# Substitutions in a minibinder against methylmalonyl-CoA epimerase

Our target was methylmalonyl-CoA epimerase from the Terrabacteria group.

Target sequence: MTSSAEHSRFLPPGDIHHIGIIVPDIAAAVADYRRLGFLAGETTRVPEQNVDIAAIRAGNSWIELMSPIDHDSGLGRFLANRGQGIHHVAYLVDDLRATLAGLAAGGVELIDREPRVGLHGWVIAFIHPRSCAGVLTELVERASTEAGH

Starting binder sequence: GKSRRYYIPFPREYDEDELSRVFISDEFAGMTDEELEEYMENIRRIVERYRRRGYDDLARAFERMLRALEEAMENASDDEENVPIKVSLVVRR

A model of the two together, with the target as the first chain:
């Protein structure tokens, strides 16, 4: 009979999917990253979420720059209180439901106990910052890579 | 894309049942018809993936979300700029 440690259901998060970075001036931030040699996409305004966003490819990951449109919003209050910088980190997982179950069993404080579909159409869940060294942490389920085989 | 927006209102309280948290997002922005069509197609792919994994309860939950979005599009009038999407199938006790 094998121990539960040998039958570990740990499905640890894998690569960083993206890092969300909050900035007061998205055009200035895009210029900063371009000076570092990154290729930055077009800035997209999402008024309903009170945010301008720009995606920057970083290897197999993304940097998502975010700037609040109305600074009286939740994102604007984050900027005022915490300053610009990393807002959240997102990690890829293969089976989000299984990962969340394992994390909960290990005592991790989850914001989302089950997978949900987020704004970008990804299957996601957030982990509370108290369990992540103070960093709001997102898990993003990897989409199938074997479409059409 | 045209000016019409679709959104799912965030309920103030969500301690009624566990499945409601899967369907409700306060992050859900208004979408044009074109954006919503793309979003719904993505949900169809998610449903298929979850069925293949044997997660039928979540697949049905995502299907309910998909049907609510489809219904919102079908019922929207030409003069509505902001279409609230009714979350279907929260069974209360």
């Amino acid at each position: 009979m094998t121990s539960s440690a040998e039958h570990s259901r740990f499905l640890p998060p894998g690569d960083i999917h993206h890092i969300g970075i909050i900035v007061p001036d998205i055009a200035a931030a895009v210029a900063d990253y371009r000076r570092l040699g990154f290729l930055a996409g077009e800035t997209t305004r999402v008024p309903e979420q009170n945010v301008d966003i720009a995606a920057i490819r970083a290897g197999n990951s993304w940097i998502e720059l975010m700037s609040p449109i109305d600074h009286d919003s939740g994102l604007g209050r984050f900027l005022a209180n915490r300053g610009q910088g990393i807002h959240h980190v997102a990690y890829l997982v293969d089976d989000l439901r299984a990962t969340l179950a394992g994390l909960a069993a290990g005592g991790v404080e989850l914001i989302d106990r089950e997978p949900r579909v987020g704004l970008h159409g990804w299957v996601i869940a957030f982990i509370h910052p108290r369990s992540c060294a103070g960093v709001l942490t997102e898990l993003v389920e990897r989409a199938s890579t074997e479409a059409g085989h | 894309g045209k000016s019409r927006r679709y959104y799912i209102p965030f309920p103030r309280e969500y301690d009624e049942d566990e499945l409601s948290r899967v369907f409700i997002s306060d992050e859900f922005a208004g979408m044009t018809d074109e954006e919503l069509e793309e979003y719904m197609e993505n949900i169809r792919r998610i449903v298929e993936r979850y069925r293949r994994r044997g997660y039928d309860d979540l697949a049905r939950a995502f299907e309910r979300m998909l049907r609510a979005l489809e219904e919102a599009m079908e019922n929207a009038s030409d003069d509505e700029e902001n279409v609230p999407i009714k979350v279907s199938l929260v069974v209360r006790r």

Every effect I describe, like every structure, came from computational prediction rather than measurement.

## Y50R+R53F+L58G

What Y50R+R53F+L58G did to predicted binding was reduce it sharply, so the starting design remained the incumbent, our best so far. On the binder's second helix, Tyr50 had hydrogen-bonded to target Glu141, and Arg53 had formed a salt bridge with it. Leu58, on the third helix, had rested against target Arg97 and Pro115. Phenylalanine carries no charge and glycine has no side chain to pack, but the mutant could not be placed reliably, so those explanations were inferences.

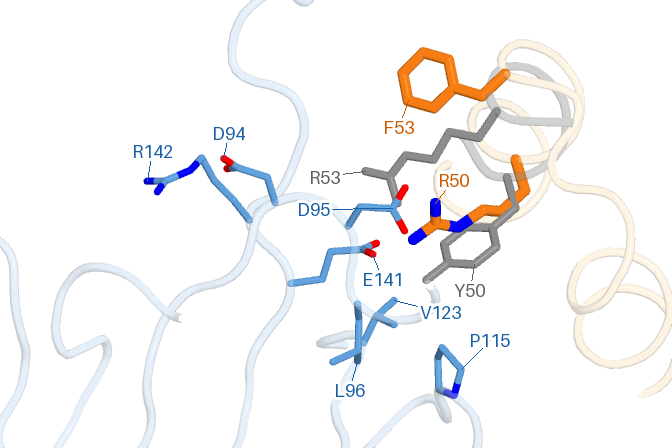
Y50R+R53F laid onto the incumbent's pose near Asp94 and Glu141, with old side chains gray, new ones orange and target residues blue. Each close-up shows one of several predicted models, with close polar atoms joined by dashes; a bond that most other predictions lack is treated as absent in the text.

## E27L+Y39H+R52S

Predicted affinity for E27L+Y39H+R52S went down. Binder Tyr39, on the second helix, had lain against target Val117 and Gly121 while hydrogen-bonding to the Gly118 backbone. Binder Glu27, in a loop, had made a backbone hydrogen bond with target Gln49, whereas Arg52 had no lasting partner. The shorter histidine may have fallen short of Gly118, although the new contacts were uncertain.

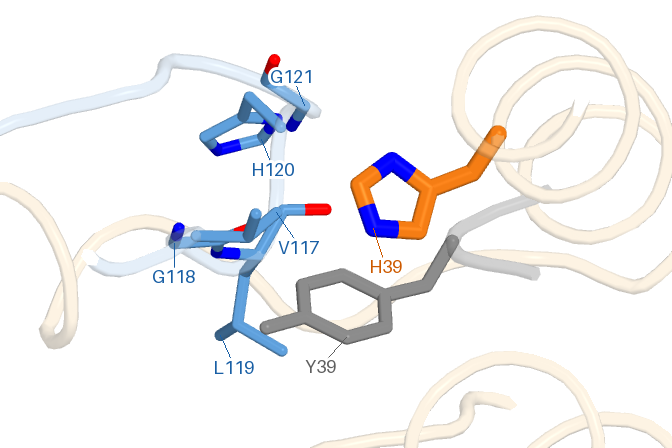
Y39H beside target Val117, Gly118 and Gly121.

## R21E+Y39F+L58F

Under R21E+Y39F+L58F, modelled affinity fell steeply, and no dependable complex emerged. Arg21, on the binder's first helix, had held no stable contact. Phenylalanine kept the ring at position 39 but lacked the hydroxyl that had bonded to target Gly118, and at 58 it added bulk where leucine had met target Pro115. Either could have mattered.

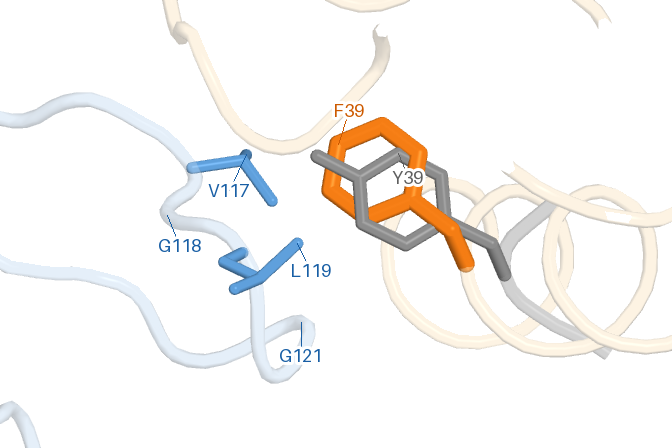
Y39F overlaid on the incumbent's pose near target Val117 and Gly118.

## R5T+R49Q+L58F

Computed affinity following R5T+R49Q+L58F decreased relative to the incumbent. Arg5, on the binder's first strand, had leaned on target Glu48, and Arg49, on the second helix, had paired with target Glu141. Neutral glutamine could not preserve that salt bridge, but with the binder's position unresolved and three substitutions together, its share of the loss was unknown.

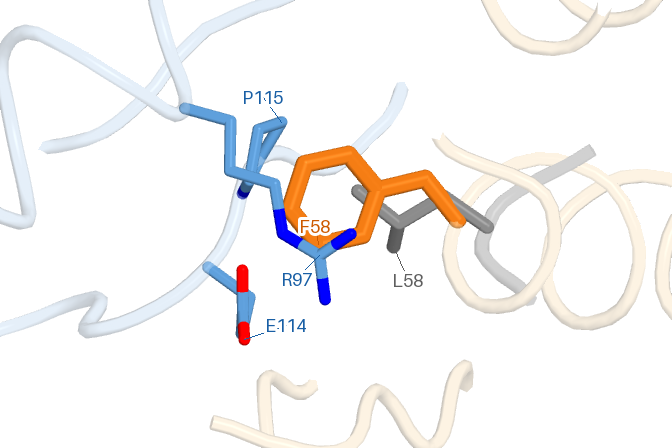
L58F laid onto the incumbent's pose by target Arg97, Glu114 and Pro115.

## A29L+Y39E+F62M

The A29L+Y39E+F62M mutant was expected to bind far more weakly than the incumbent. Ala29, on the binder's second strand, had only grazed the target, while binder Tyr39 and third-helix Phe62 had both covered target Val117. Trading those rings for a carboxylate and a flexible chain plausibly suited that nonpolar valine poorly, though no trustworthy structure showed it.

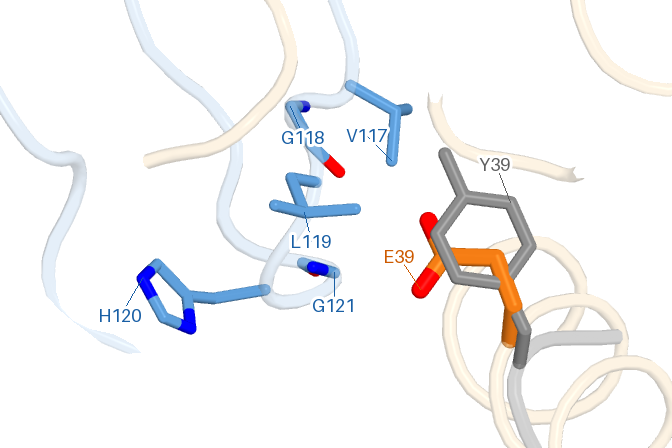
Y39E superimposed on the incumbent's pose along target Val117 to Gly121.

## E27I+R49F+F62M

What E27I+R49F+F62M did to predicted binding was reduce it, leaving the docking uncertain. The binder again gave up the charge that had paired with target Glu141 and a ring that had met target Val117. Isoleucine at 27 could in principle have kept the backbone bond with target Gln49, so the old contacts said little about that substitution.

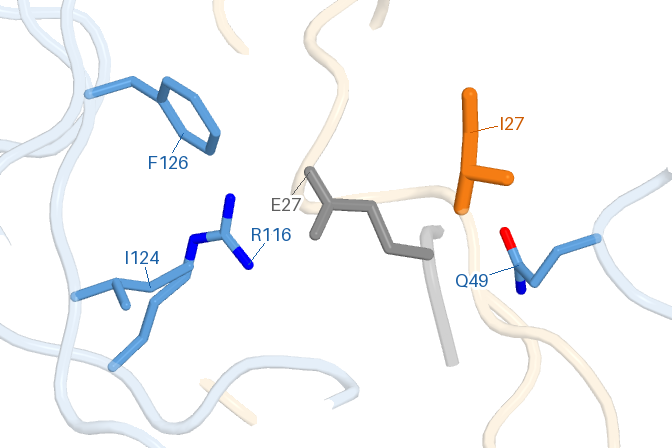
E27I placed on the incumbent's pose with target Gln49, Arg116, Ile124 and Phe126.

## R5K+Y39W+I46L

Predicted affinity for R5K+Y39W+I46L dropped a long way. Notice that each substitution kept its chemical class. Ile46, on the binder's second helix, had nestled against target Val117 and Val123. Leucine branches differently, tryptophan is larger than tyrosine and lacks its hydroxyl, and lysine is shorter than arginine. Exact shape may therefore have mattered, although the mutant's fit could not be established.

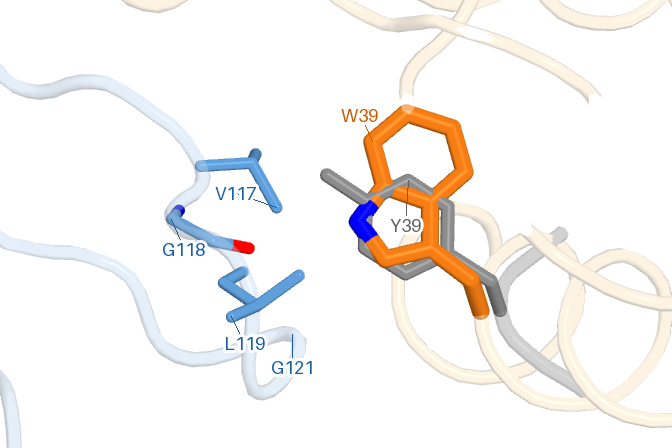
Y39W set onto the incumbent's pose near target Val117, Gly118 and Gly121.

## A29T+N42H+I46W

Under A29T+N42H+I46W, computed affinity went down sharply. Asn42, on the binder's second helix, had hydrogen-bonded to the backbone of target Gly121. All three replacements were larger, and tryptophan might have crowded the target valines that Ile46 had touched. Without a reliable arrangement, crowding remained a guess.

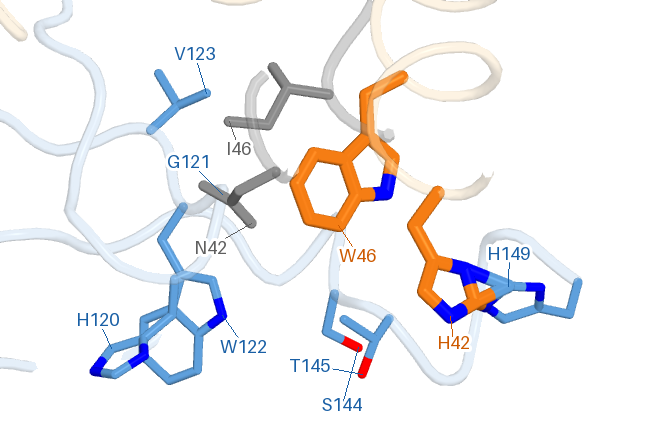
N42H+I46W beside target Gly121, Trp122 and Val123.

## Y39E+I46V+Y55F

Modelled affinity following Y39E+I46V+Y55F decreased greatly against the incumbent, with no clear binding geometry. The binder's loop residue Tyr55 had hydrogen-bonded to target Asp95 and lain against it and Arg97. Phenylalanine removed that hydroxyl, while the other substitutions took away nonpolar surface that had faced target Val117, so two patches may have suffered together.

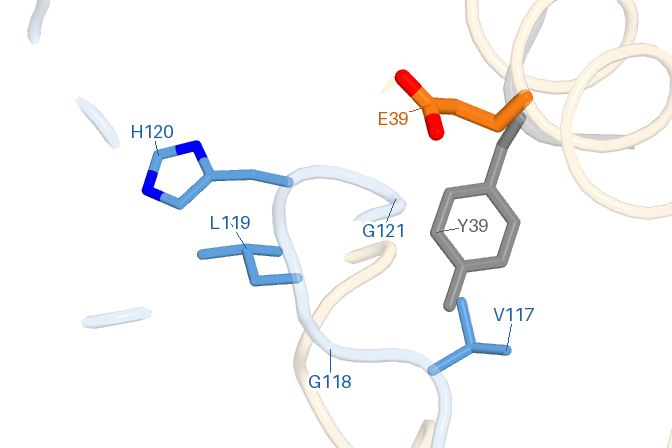
Y39E overlaid on the incumbent's pose beside target Val117, Gly118 and Gly121.

## R5W+Y39M+Y55R

The R5W+Y39M+Y55R mutant was predicted to show much weaker binding than the incumbent. Methionine could not reproduce the hydrogen bond from binder Tyr39 to target Gly118. Arginine at 55 might have attracted target Asp95, but also risked repelling target Arg97. The placement was too doubtful to tell.

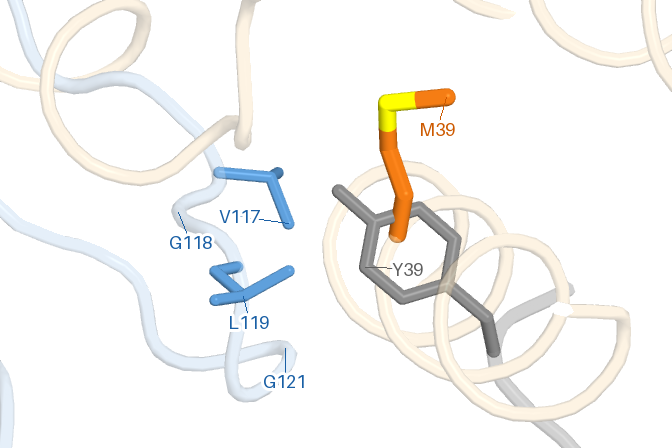
Y39M laid onto the incumbent's pose near target Val117 and Gly118.

## F23A+D26E+L89I

What F23A+D26E+L89I did to predicted binding was improve it, and this mutant became the incumbent. None of these binder loop positions had held a steady contact. Now the binder shifted: Ala23 settled against target Arg77, Ile89 brushed target Val117, and the unchanged Glu27 gained packing with target Gln49, while Glu26 stayed unengaged. Removing the bulky phenylalanine perhaps let its loop approach the target, though no mutant tested that alone.

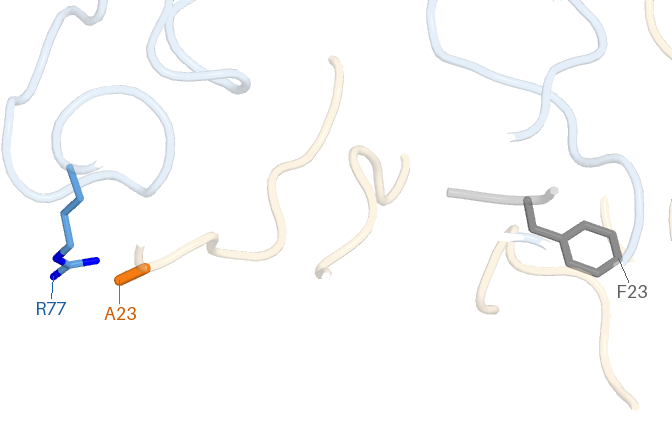
F23A beside target Arg77, with the old binder laid onto the new pose.

## Y50F+Y55D+D57N

Predicted affinity for Y50F+Y55D+D57N fell far below that of the new incumbent, and the complex was poorly defined. Binder Asp57, on the third helix, had formed a salt bridge with target Arg97. The substitutions neutralized it, removed the hydroxyl that had bonded to target Glu141, and put an acid where Tyr55 had met target Asp95. Together they probably spoiled the polar match.

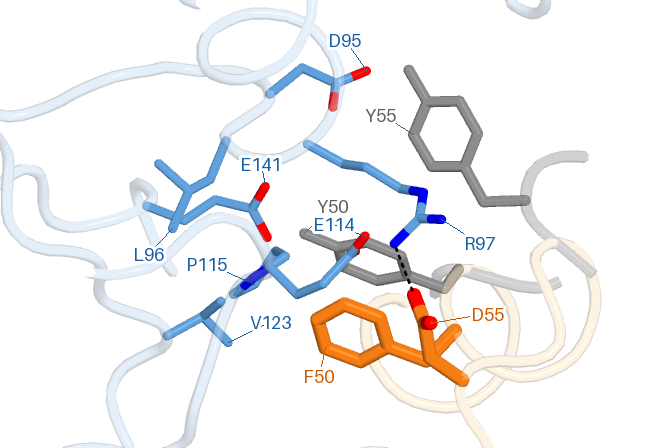
Y50F+Y55D with target Asp95, Arg97 and Glu141.

## F10W+F28M+Y39N

Under F10W+F28M+Y39N, expected affinity declined steeply. The binder's loop residue Phe10 had sat against target Gly118, Leu119 and Ile124, while second-strand Phe28 had only skimmed target Glu48 and Gln49. Enlarging Phe10 while shortening Tyr39 may have disturbed the hold around target Gly118, but the new contacts could not be read.

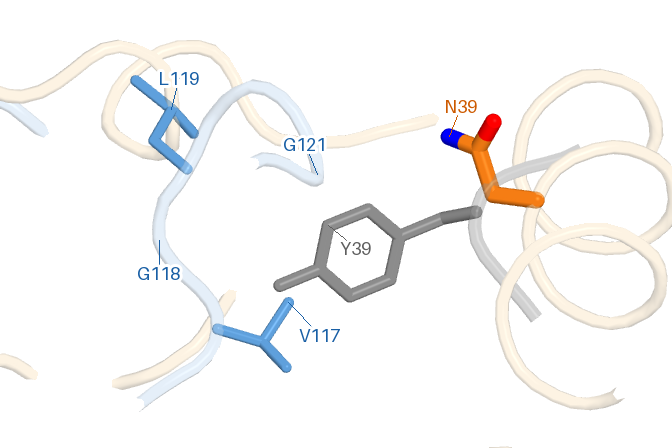
Y39N superimposed on the incumbent's pose by target Val117, Gly118 and Gly121.

## I8V+V22L+N42A

Computed affinity following I8V+V22L+N42A increased greatly, making this the incumbent. On the binder's first helix, Val22 had touched target Phe78; Leu22 instead met target Pro129 and made a backbone hydrogen bond with His87. Binder Val8, on the first strand, still had no stable partner, and Ala42 gave up the bond to target Gly121, which was evidently dispensable here.

Hydrogen bonds also appeared from binder Tyr14 to target Glu109, from binder Glu18 to target His128 and, through backbone, between binder Phe10 and target Arg116. The longer leucine may have reseated this region, but the gain belonged to the substitutions jointly.

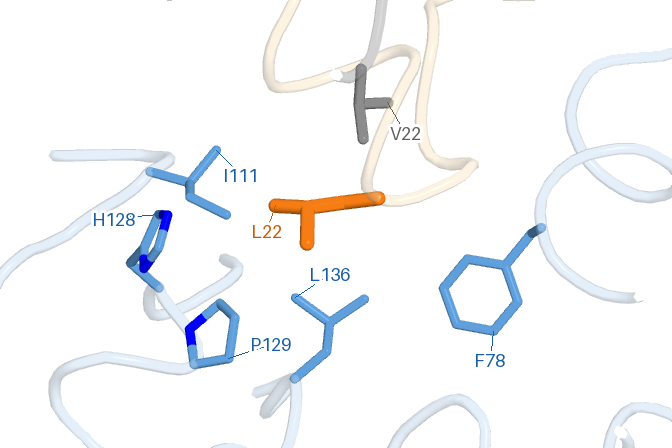
V22L among target Phe78, His128 and Pro129, with the old binder laid onto the new pose.

## R12Y+E18Q+Y39N

The R12Y+E18Q+Y39N mutant was expected to bind much less tightly than the incumbent and found no convincing placement. The binder's loop residue Arg12 had formed a salt bridge with target Asp112 and pressed against Phe126 and the like-charged Arg116. Tyrosine removed the attraction along with any repulsion. Glutamine at 18 might still have bonded to target His128, but the loss of Tyr39 offered another explanation.

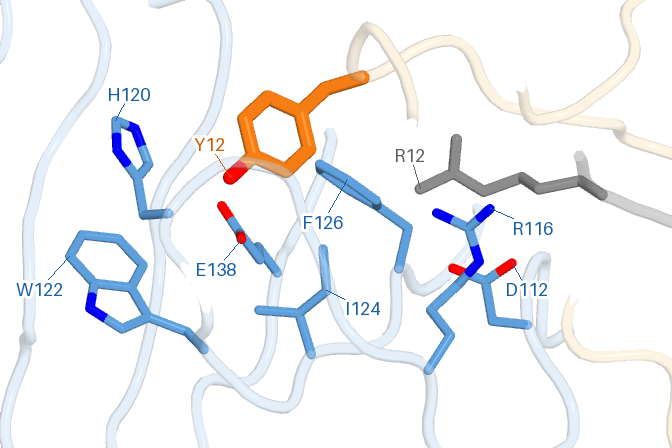
R12Y overlaid on the incumbent's pose near target Asp112, Arg116 and Phe126.

## F10S+E26L+R53K

What F10S+E26L+R53K did to modelled binding was reduce it severely. Binder Ser10 lost the contacts Phe10 had made with target Arg116, Gly118 and Leu119, and nearby Arg12 let go of target Asp112. Binder Lys53 kept the salt bridge to target Glu141 but not the links to Asp94 and Asp95, perhaps because lysine lacks arginine's broad, forked head. Position 26 still made no lasting contact.

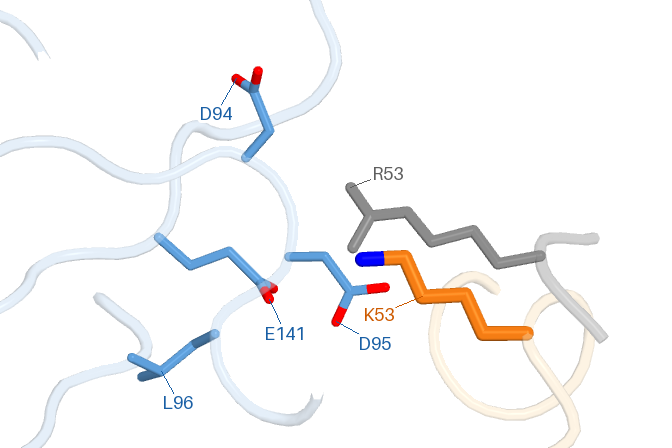
R53K with target Asp94, Asp95 and Glu141.

## F23A+D26E+L89I+I8V+V22L+N42A

The best design overall carried these six substitutions. It was predicted to bind far better than the start, with a confidently modelled interface.

Final sequence: GKSRRYYVPFPREYDEDELSRLAISEEFAGMTDEELEEYMEAIRRIVERYRRRGYDDLARAFERMLRALEEAMENASDDEENVPIKVSIVVRR

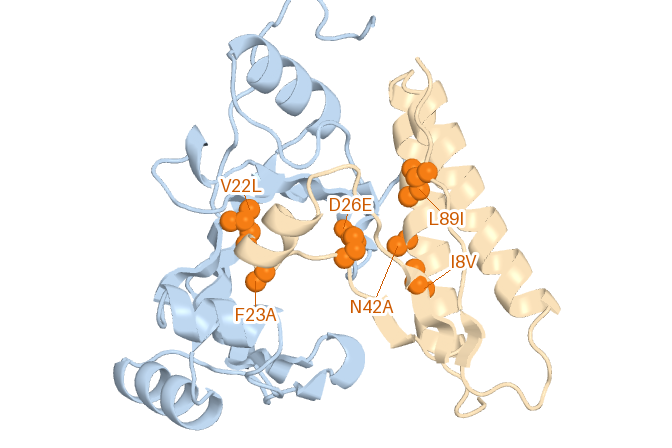
The whole final complex, with the target pale blue, the binder pale orange and side chains that differ from the start as orange spheres.

So what did this target want? Around its Val117 to Val123 stretch, the predictions favored a binder with well-fitted aromatic and nonpolar side chains: Phe10, Ile46, Phe62 and Tyr39, whose hydroxyl reached the target backbone. At the charged patches they favored binder Arg49, Tyr50 and Arg53 facing target Glu141, Tyr55 facing Asp95, Asp57 facing Arg97, and Arg12 facing Asp112. They also favored leucine at binder position 22, against target Pro129, and a small alanine at 23, which finished against target Leu75 and Phe78.

The predictions argued against stripping those charges and hydroxyls or reshaping the side chains at binder positions 10, 46, 58 and 62, and every mutant that replaced Tyr39 fared worse. Because substitutions always came in groups, each single-position preference remained an inference.